Scientist: The target is a MarR-type helix-turn-helix protein from a Thermoprotei archaeon, and the binder is an antibody Fv.

Target: MCLEDEEFMVLYAIFKTPSISVNQLYRRLRGRISKVKMIEVLKKLTEAGLVKRVRDPRHKQRIMLFLKDDVQRLARSIVEKTRETAKNSIVERADSLLRKYLIVASKISDPIVRDFLKRLVLAEIAEFLNTNNGLR

Starting design: VH: QVQLVQSGAEVKKPGESLKISCKGSGYTSEYELTGWVRQKPGKGLEWVGIILPTEGAARYSPSFQGLVTFSADKSSSTAYLQWSSLQASDTAIYYCARYDLLSRKIAFEVWGQGTTVTVSS VL: QSVLTQPPSASGTPGQRVTISCSGGSSNIGSSSVNWYQQLPATAPKLLIYNDNKRPSGVSDRFSGSKSGTSASLAISGLQSVDEADYFCAADDDSDDPILFGGGTKLTVL

The two are predicted to dock like this:
Amino acid sequence: MCLEDEEFMVLYAIFKTPSISVNQLYRRLRGRISKVKMIEVLKKLTEAGLVKRVRDPRHKQRIMLFLKDDVQRLARSIVEKTRETAKNSIVERADSLLRKYLIVASKISDPIVRDFLKRLVLAEIAEFLNTNNGLR
Amino acid sequence: QVQLVQSGAEVKKPGESLKISCKGSGYTSEYELTGWVRQKPGKGLEWVGIILPTEGAARYSPSFQGLVTFSADKSSSTAYLQWSSLQASDTAIYYCARYDLLSRKIAFEVWGQGTTVTVSS
Amino acid sequence: QSVLTQPPSASGTPGQRVTISCSGGSSNIGSSSVNWYQQLPATAPKLLIYNDNKRPSGVSDRFSGSKSGTSASLAISGLQSVDEADYFCAADDDSDDPILFGGGTKLTVL
């Protein structure tokens, strides 16, 4: 079973900004997903236990979003820079991300979590490719 | 067995647009990078850029930034190299090459046959 | 910016050992894998050596690669007339120009 594109976009946005509010998430993703579809995706991901909803103690009507703790930790372990993975070379960096994903994925039985982590690696490689398309 | 087949030779005039293709067959991977390499007549190899077809993300050599555009059609395993306005200095053979991260070779292992582009008035 | 420097030409007689050098810097050869490509006349380049010193399936063991510091070397032993080609080194670079090719070495078999 694979994540739909909208499901991945939501999970990835929450991964990048833990505690993002529902309104902030929509502002980040509008133009790529309708508000109705985003709410449907959030409901599905919450029911699947992949997303947690927490009421903001500072703003009682605001809901903060988090990934399931172990999913957040696994994703961070793949993308976190280390001495060995802090390469600026496109191909060396991409290879390092892929190697870390393969190690982590070999230990995960949940196919949805594996698919999220796989797509996370592709999204991170794409971000790195795009970073230097400006002039230098 | 992986093969890259490129579109046929093109003869163009300065100012014309052009889109050439590179179609992969055989084994495919979501971690496949497609590189573009230029070789002017009698000269060496020049890196033009690289694209990750599954995401559409691309990196251009500084010498080609703003001069060419890469794209890809994931459903047909085809990558494209495109000019909006050709110049005589674009006359060259253009190769596509595959960089498959799953192979762990960190190299362009498979090359297309090349597309000869001639730009003259 | 970073460049990979190769001699423009090299030559040898059949049976000899020929070495082609590739000089770079700490941002490329010094920190990344080096590849070598062979381009026979009027053909596409072909991967000859990858990851500094490894041969793909189908490449003769007469070809060997090595790397020391910021320099790499391709050696061809038992030189044959079919080895007459252009040879290019390549490496990733950790600057804004992330893939470098050397200028190429035309090998002539005398």
């Amino acid at each position: 079973m694979c994540l739909e594109d909208e499901e991945f976009m939501v999970l990835y946005a929450i991964f990048k900004t833990p505690s993002i509010s529902v309104n902030q998430l929509y502002r980040r993703l509008r133009g790529r997903i309708s508000k109705v579809k985003m709410i449907e995706v959030l409901k599905k991901l919450t029911e699947a236990g992949l997303v947690k909803r927490v009421r903001d103690p500072r703003h009682k009507q605001r809901i903060m979003l988090f990934l399931k703790d172990d999913v957040q930790r696994l994703a961070r372990s793949i993308v976190e820079k280390t001495r060995e993975t802090a390469k600026n070379s496109i191909v060396e960096r991409a290879d390092s991300l892929l190697r870390k994903y393969l190690i982590v994925a070999s230990k995960i039985s949940d196919p949805i979590v594996r698919d999220f982590l796989k797509r996370l690696v592709l999204a991170e490689i794409a971000e790195f490719l795009n970073t230097n398309n400006g002039l230098r | 067995q992986v093969q890259l087949v490129q579109s046929g030779a093109e003869v163009k005039k300065p100012g014309e647009s052009l889109k050439i293709s590179c179609k992969g067959s055989g084994y495919t991977s979501e971690y496949e990078l497609t590189g573009w390499v230029r070789q002017k007549p009698g000269k060496g190899l020049e890196w033009v850029g690289i694209i990750l077809p599954t995401e559409g993300a691309a990196r251009y050599s500084p010498s080609f930034q703003g001069l060419v555009t890469f794209s890809a059609d994931k459903s047909s395993s085809t990558a494209y190299l495109q000019w909006s306005s050709l110049q005589a200095s674009d006359t060259a053979i253009y190769y596509c090459a595959r960089y498959d991260l799953l192979s762990r070779k960190i190299a362009f292992e498979v090359w297309g046959q090349g597309t000869t582009v001639t730009v003259s008035s | 910016q970073s460049v990979l420097t190769q001699p423009p030409s090299a030559s040898g007689t059949p049976g000899q050992r020929v070495t082609i050098s590739c000089s770079g810097g700490s941002s490329n050869i010094g920190s990344s894998s080096v590849n070598w490509y062979q381009q026979l006349p009027a053909t596409a380049p072909k991967l000859l050596i990858y990851n500094d010193n490894k041969r793909p399936s189908g490449v003769s063991d007469r070809f060997s690669g090595s790397k020391s510091g910021t320099s790499a070397s391709l050696a061809i032993s038992g030189l044959q007339s079919v080895d007459e080609a252009d040879y290019f080194c390549a490496a990733d670079d950790d600057s804004d120009d992330p893939i470098l090719f050397g200028g190429g070495t035309k090998l002539t078999v005398l």

Where is the site?

Colleague: On a helical surface, mostly hydrophobic around target Val91, Leu98, Leu122 and Leu129, with charged residues and loops alongside. Numbering runs sequentially along each chain, and binder residues are marked heavy or light. All structures and changes in binding are computed, not measured.

Scientist: Heavy Ala57 rests against target Ala126 and Leu129. Is Ala57Tyr worth synthesizing for tighter binding?

Colleague: No, it is predicted to bind far worse. Its pose is uncertain, though the ring may simply be too large for this spot.

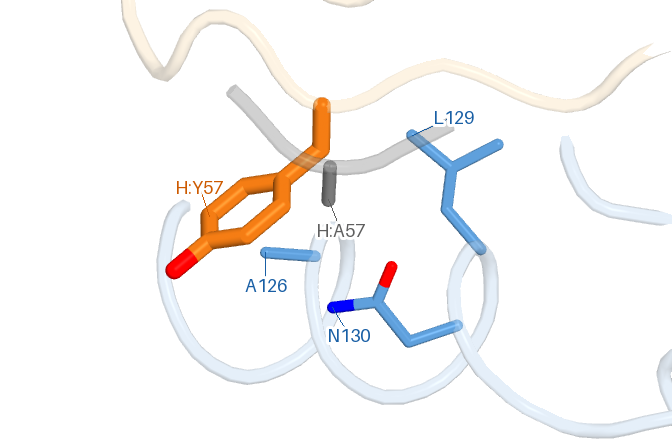
Heavy Ala57Tyr near target Ala126 and Leu129, with the old side chain gray, the new orange and the target blue. Each close-up shows one of several predicted models, with close polar atoms joined by dashes; the text goes by what most predictions agree on, which may be fewer bonds.

Scientist: Consider heavy Tyr31Arg, Leu52Gly and Tyr99His with light Ser32Ala. In that order, the old residues touch target Leu98, Lys118 and Leu122; Leu122 and Ile125; Val91; and, faintly, Ser89 and Glu92. Is this a gain?

Colleague: No, a predicted loss. Heavy His99 hydrogen-bonds to target Asp95, but heavy Arg31 and Gly52 give up their packing, which probably matters more on this hydrophobic surface.

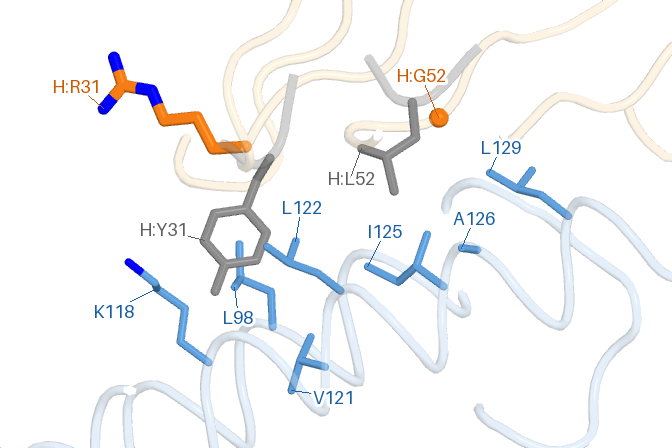
Heavy Tyr31Arg and Leu52Gly near target Leu98, Leu122 and Ile125.

Scientist: Heavy Arg59 lies against target Ile90, Leu129 and Asn132 and hydrogen-bonds to the backbone of Phe128 and Leu129. Would Arg59Lys improve our hit?

Colleague: No, it is predicted to be a lateral move. Lysine loses those bonds but still covers target Ile90 and Leu129, which may be enough.

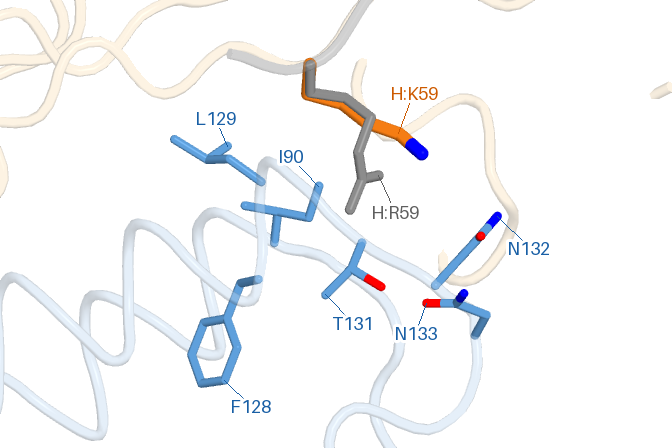
Heavy Arg59Lys near target Ile90, Phe128 and Leu129.

Scientist: Heavy Glu30 salt-bridges target Lys118, heavy Ile50 grazes Leu129, and heavy Leu52 meets Leu122 and Ile125. Are Glu30Asp, Ile50Phe and Leu52Phe together an improvement or a regression?

Colleague: A predicted regression. The salt bridge survives and both rings add contacts, but heavy Arg59 and light Ser31 lose hydrogen bonds. The extra bulk may shift the fit.

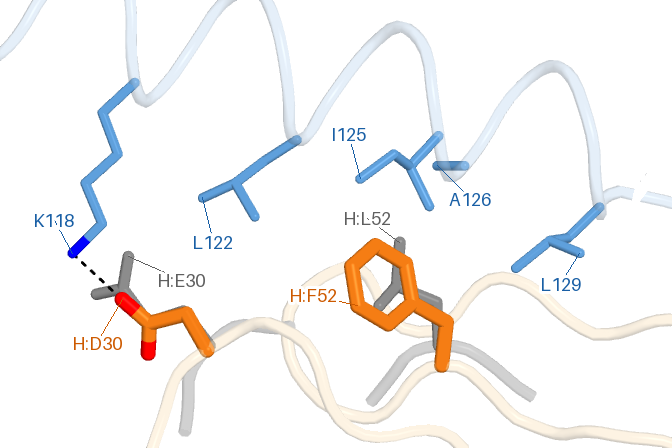
Heavy Leu52Phe and Glu30Asp near target Lys118, Leu122 and Ile125.

Scientist: What does heavy Arg59Gly, removing the side chain over target Ile90 and Leu129, do to affinity?

Colleague: Predicted affinity decreases. Glycine only brushes target Leu129 and Asn133. Since lysine is tolerated, the long side chain's packing seems to be what counts.

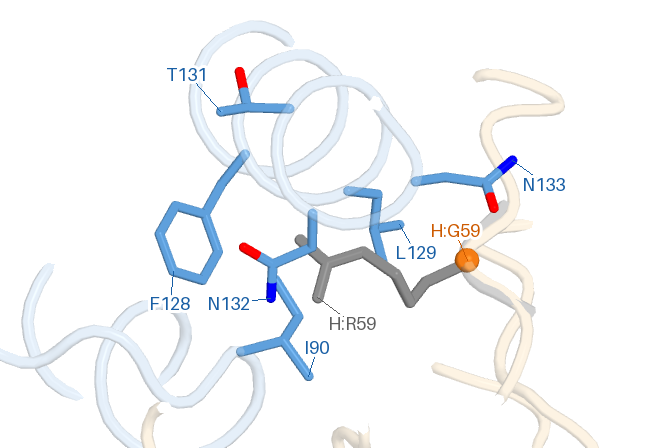
Heavy Arg59Gly near target Ile90 and Leu129.

Scientist: Light Asp97 has no stable target contact. Does Asp97Gln bind better or worse?

Colleague: Better, by prediction, and it becomes the working design. Glutamine makes no stable contact here either, so the contacts do not explain the gain.

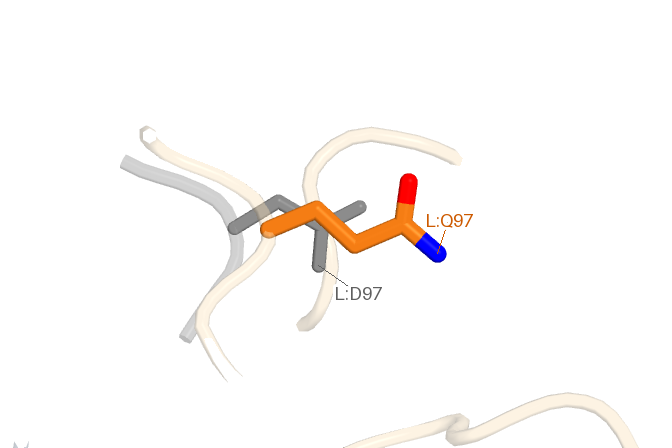
Light Asp97Gln, with no target residue close enough to draw.

Scientist: Light Asp94 now just skims target Lys87, Asn88 and Ser89. Is Asp94Glu worth making?

Colleague: Probably not; predicted binding is unchanged, so aspartate stays. Glutamate settles against target Asn88, apparently adding little.

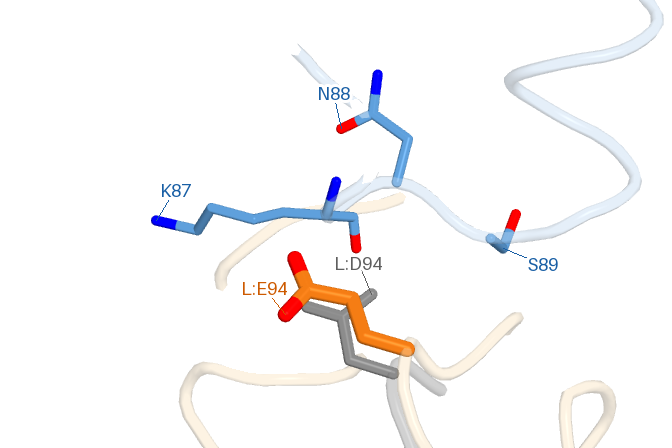
Light Asp94Glu near target Lys87, Asn88 and Ser89.

Scientist: Heavy Tyr31 covers target Leu98 and Leu122. Does Tyr31Ala gain binding?

Colleague: No, it is expected to lose binding. Alanine hardly reaches target Leu122, and a methyl group is probably too small to cover this patch.

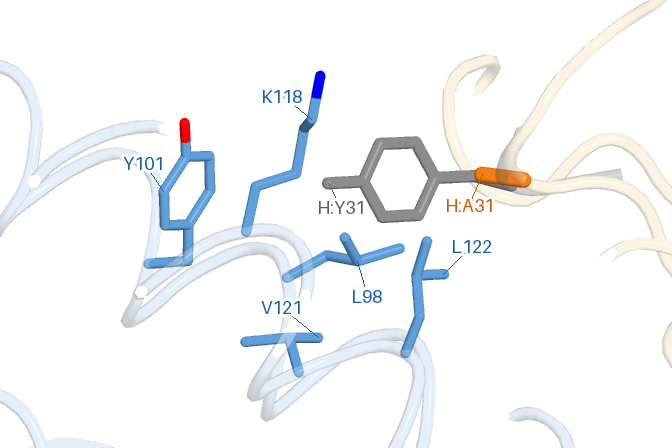
Heavy Tyr31Ala near target Leu98 and Leu122.

Scientist: Take heavy Tyr31Asp and Leu33Phe with light Asp94Pro. The tyrosine covers those target leucines, the leucine has no lasting contact, and the aspartate skims the target's Asn88 loop. Would swapping help?

Colleague: No, it is a predicted setback. Heavy Phe33 reaches target Ala94, Ile125 and Leu129, but heavy Asp31 keeps only Leu98, and heavy Arg104 loses its salt bridge to target Asp95. Either loss could contribute.

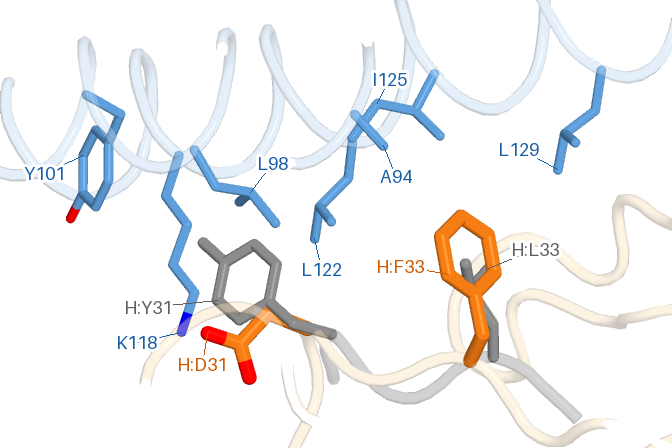
Heavy Tyr31Asp and Leu33Phe near target Leu98, Leu122 and Ile125.

Scientist: Heavy Leu102 sits against target Leu98. Is Leu102Ala an improvement or a regression?

Colleague: A regression in the prediction. Alanine scarcely touches target Leu98, suggesting that the contact between the two leucines is valuable.

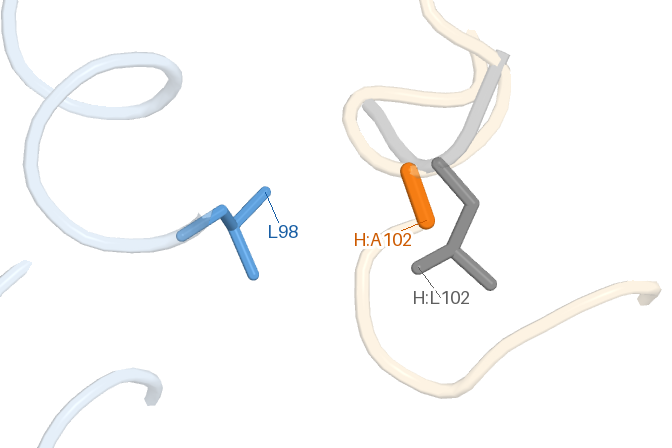
Heavy Leu102Ala near target Leu98.

Scientist: Evaluate heavy Tyr31Phe, Ala57Thr and Leu101Trp with light Ser31Glu. The old residues respectively meet target Leu98 and Leu122; Ala126 and Leu129; Ala94; and Lys87, through a backbone hydrogen bond.

Colleague: Computed affinity decreases. All three heavy replacements touch more of the target, while light Glu31 loses the hydrogen bond. Crowding is possible, but no single change can be blamed.

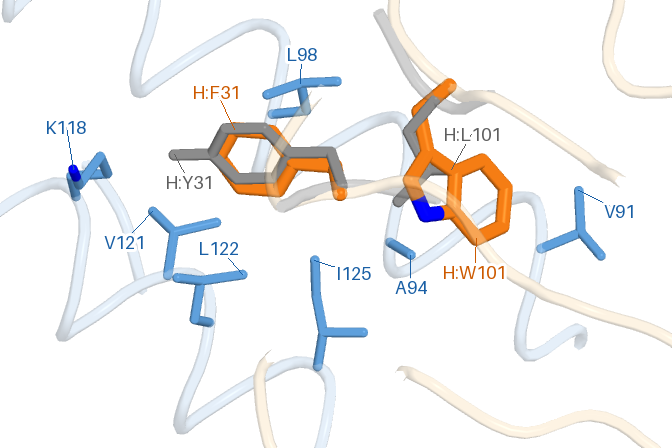
Heavy Tyr31Phe and Leu101Trp near target Ala94, Leu98 and Leu122.

Scientist: Is heavy Tyr31Phe alone, at target Leu98 and Leu122, better or worse?

Colleague: Predicted better, and it joins the working design. The ring also contacts target Lys118 and Val121, probably nestling in more easily without its polar hydroxyl. The previous loss therefore seems to involve the accompanying changes.

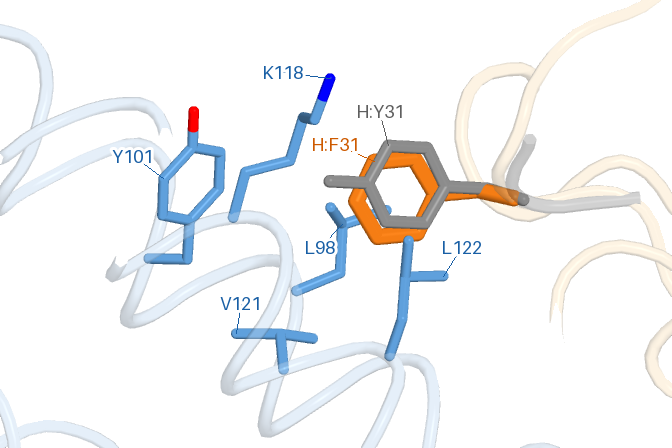
Heavy Tyr31Phe near target Leu98, Lys118, Val121 and Leu122.

Scientist: Heavy Phe31 fills that patch, heavy Glu55 touches target Leu122 and Ala126, and light Ser31 grazes Lys87 and Glu92. Is heavy Phe31Tyr and Glu55Leu with light Ser31His worth synthesizing?

Colleague: No, it is expected to bind far worse. Tyrosine gives up target Lys118 and Val121, while leucine keeps glutamate's partners and histidine gains a backbone hydrogen bond to Lys87. The reversal probably contributes, but the size of the drop is unexplained.

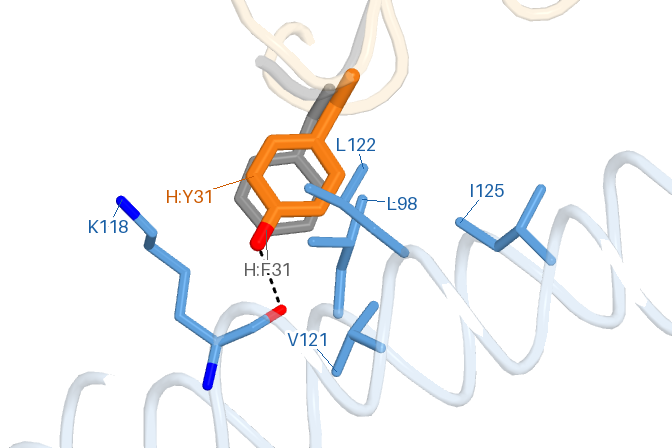
Heavy Phe31Tyr near target Leu98, Val121 and Leu122.

Scientist: Consider heavy Glu32Val, Ala58Thr and Ile106Leu with light Pro98Thr. Heavy Ala58 makes a backbone hydrogen bond to target Asn133, heavy Ile106 touches Val91, and the others lack stable contacts. Is this a gain?

Colleague: Yes, a predicted gain, and all four carry forward. Heavy Leu106 spans target Val91 and Asp95, and light Asp92 and Asp94 gain packing, although heavy Thr58 and Arg59 lose hydrogen bonds. Closer seating around target Val91 may help, but no change is isolated.

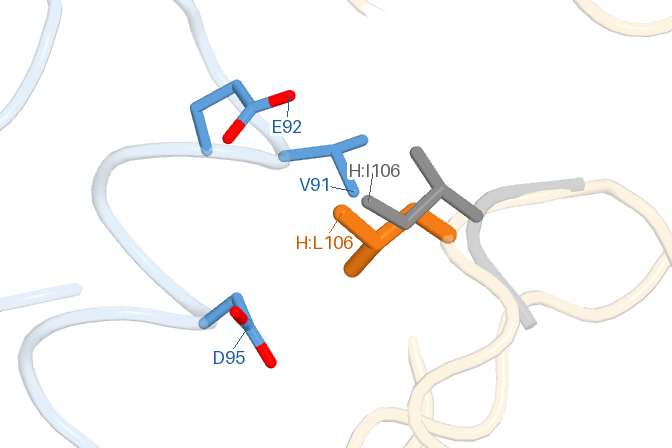
Heavy Ile106Leu near target Val91 and Asp95.

Scientist: Heavy Tyr99 touches target Val91, light Ser31 has a backbone hydrogen bond to Lys87, and light Ser32 skims Ser89 and Glu92. Would heavy Tyr99Leu with light Ser31Gly and Ser32Ile improve our hit?

Colleague: Yes, a predicted improvement, and this becomes the working design. Leucine keeps target Val91, glycine loses the bond, and isoleucine lies against target Lys87 and Glu92. Packing against their carbon stems may help, though the credit cannot be divided.

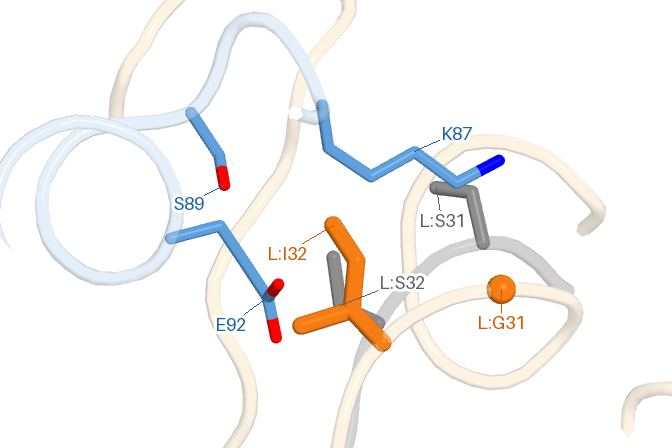
Light Ser32Ile and Ser31Gly near target Lys87, Ser89 and Glu92.

Scientist: What about heavy Arg59Lys and Leu101Phe with light Gln97Tyr? The arginine covers target Ile90 and Leu129, and the leucine Ala94 and Asp95. The glutamine now touches target Phe128 and Asn133 and hydrogen-bonds to the Asn88 backbone. Improvement or regression?

Colleague: A predicted regression, so we keep the working design. Phenylalanine adds target Val91 and Leu98, but lysine now leaves Ile90 and Leu129, and tyrosine loses the Asn88 bond. Those losses may outweigh the added packing.

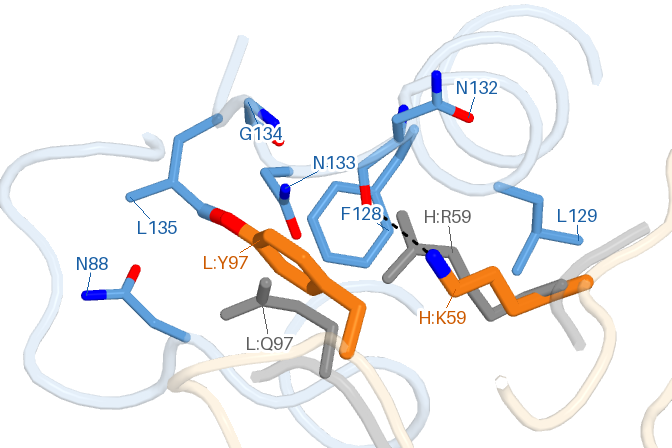
Light Gln97Tyr and heavy Arg59Lys near target Asn88, Phe128 and Leu129.

Scientist: Which design is best overall?

Colleague: The working design, predicted to bind far better than the start, with a confidently modelled interface. It carries heavy Tyr31Phe, Glu32Val, Ala58Thr, Tyr99Leu and Ile106Leu, plus light Ser31Gly, Ser32Ile, Asp97Gln and Pro98Thr.

Final design: VH: QVQLVQSGAEVKKPGESLKISCKGSGYTSEFVLTGWVRQKPGKGLEWVGIILPTEGATRYSPSFQGLVTFSADKSSSTAYLQWSSLQASDTAIYYCARLDLLSRKLAFEVWGQGTTVTVSS VL: QSVLTQPPSASGTPGQRVTISCSGGSSNIGGISVNWYQQLPATAPKLLIYNDNKRPSGVSDRFSGSKSGTSASLAISGLQSVDEADYFCAADDDSDQTILFGGGTKLTVL

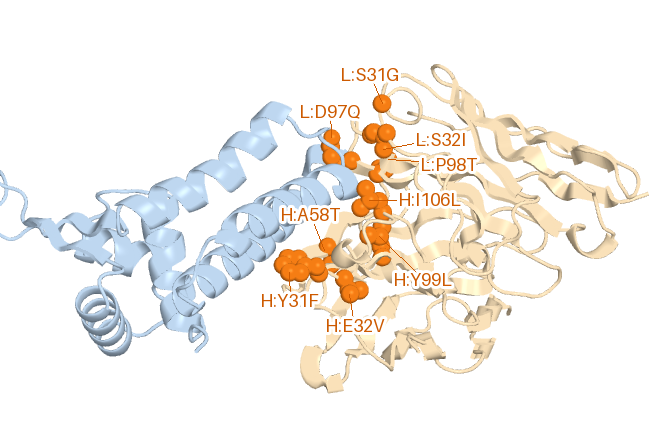
The final complex, target pale blue and binder pale orange, with changed side chains as orange spheres.

Scientist: What does this target want from a binder?

Colleague: The predictions favor well-fitted hydrophobic packing: phenylalanine at heavy 31 and leucine at heavy 102 around target Leu98, a long side chain at heavy 59 over Ile90 and Leu129, and probably a small one at heavy 57. Leucines at heavy 52, 99, 101 and 106 and isoleucine at light 32 complete the packing, though none is tested alone.

Among polar positions, glutamine is favored over aspartate at light 97. The best model also pairs heavy Glu30 with target Lys118, heavy Arg104 with Asp95, and light Asp92 with Ser89.

The predictions argue against trimming heavy 31, 59 or 102 and against tyrosine at heavy 57. Charge at heavy 31 and larger rings at heavy 33, 50, 52 or 101 appear only in losing combinations, so treat them cautiously: more contacts do not reliably mean better predicted binding.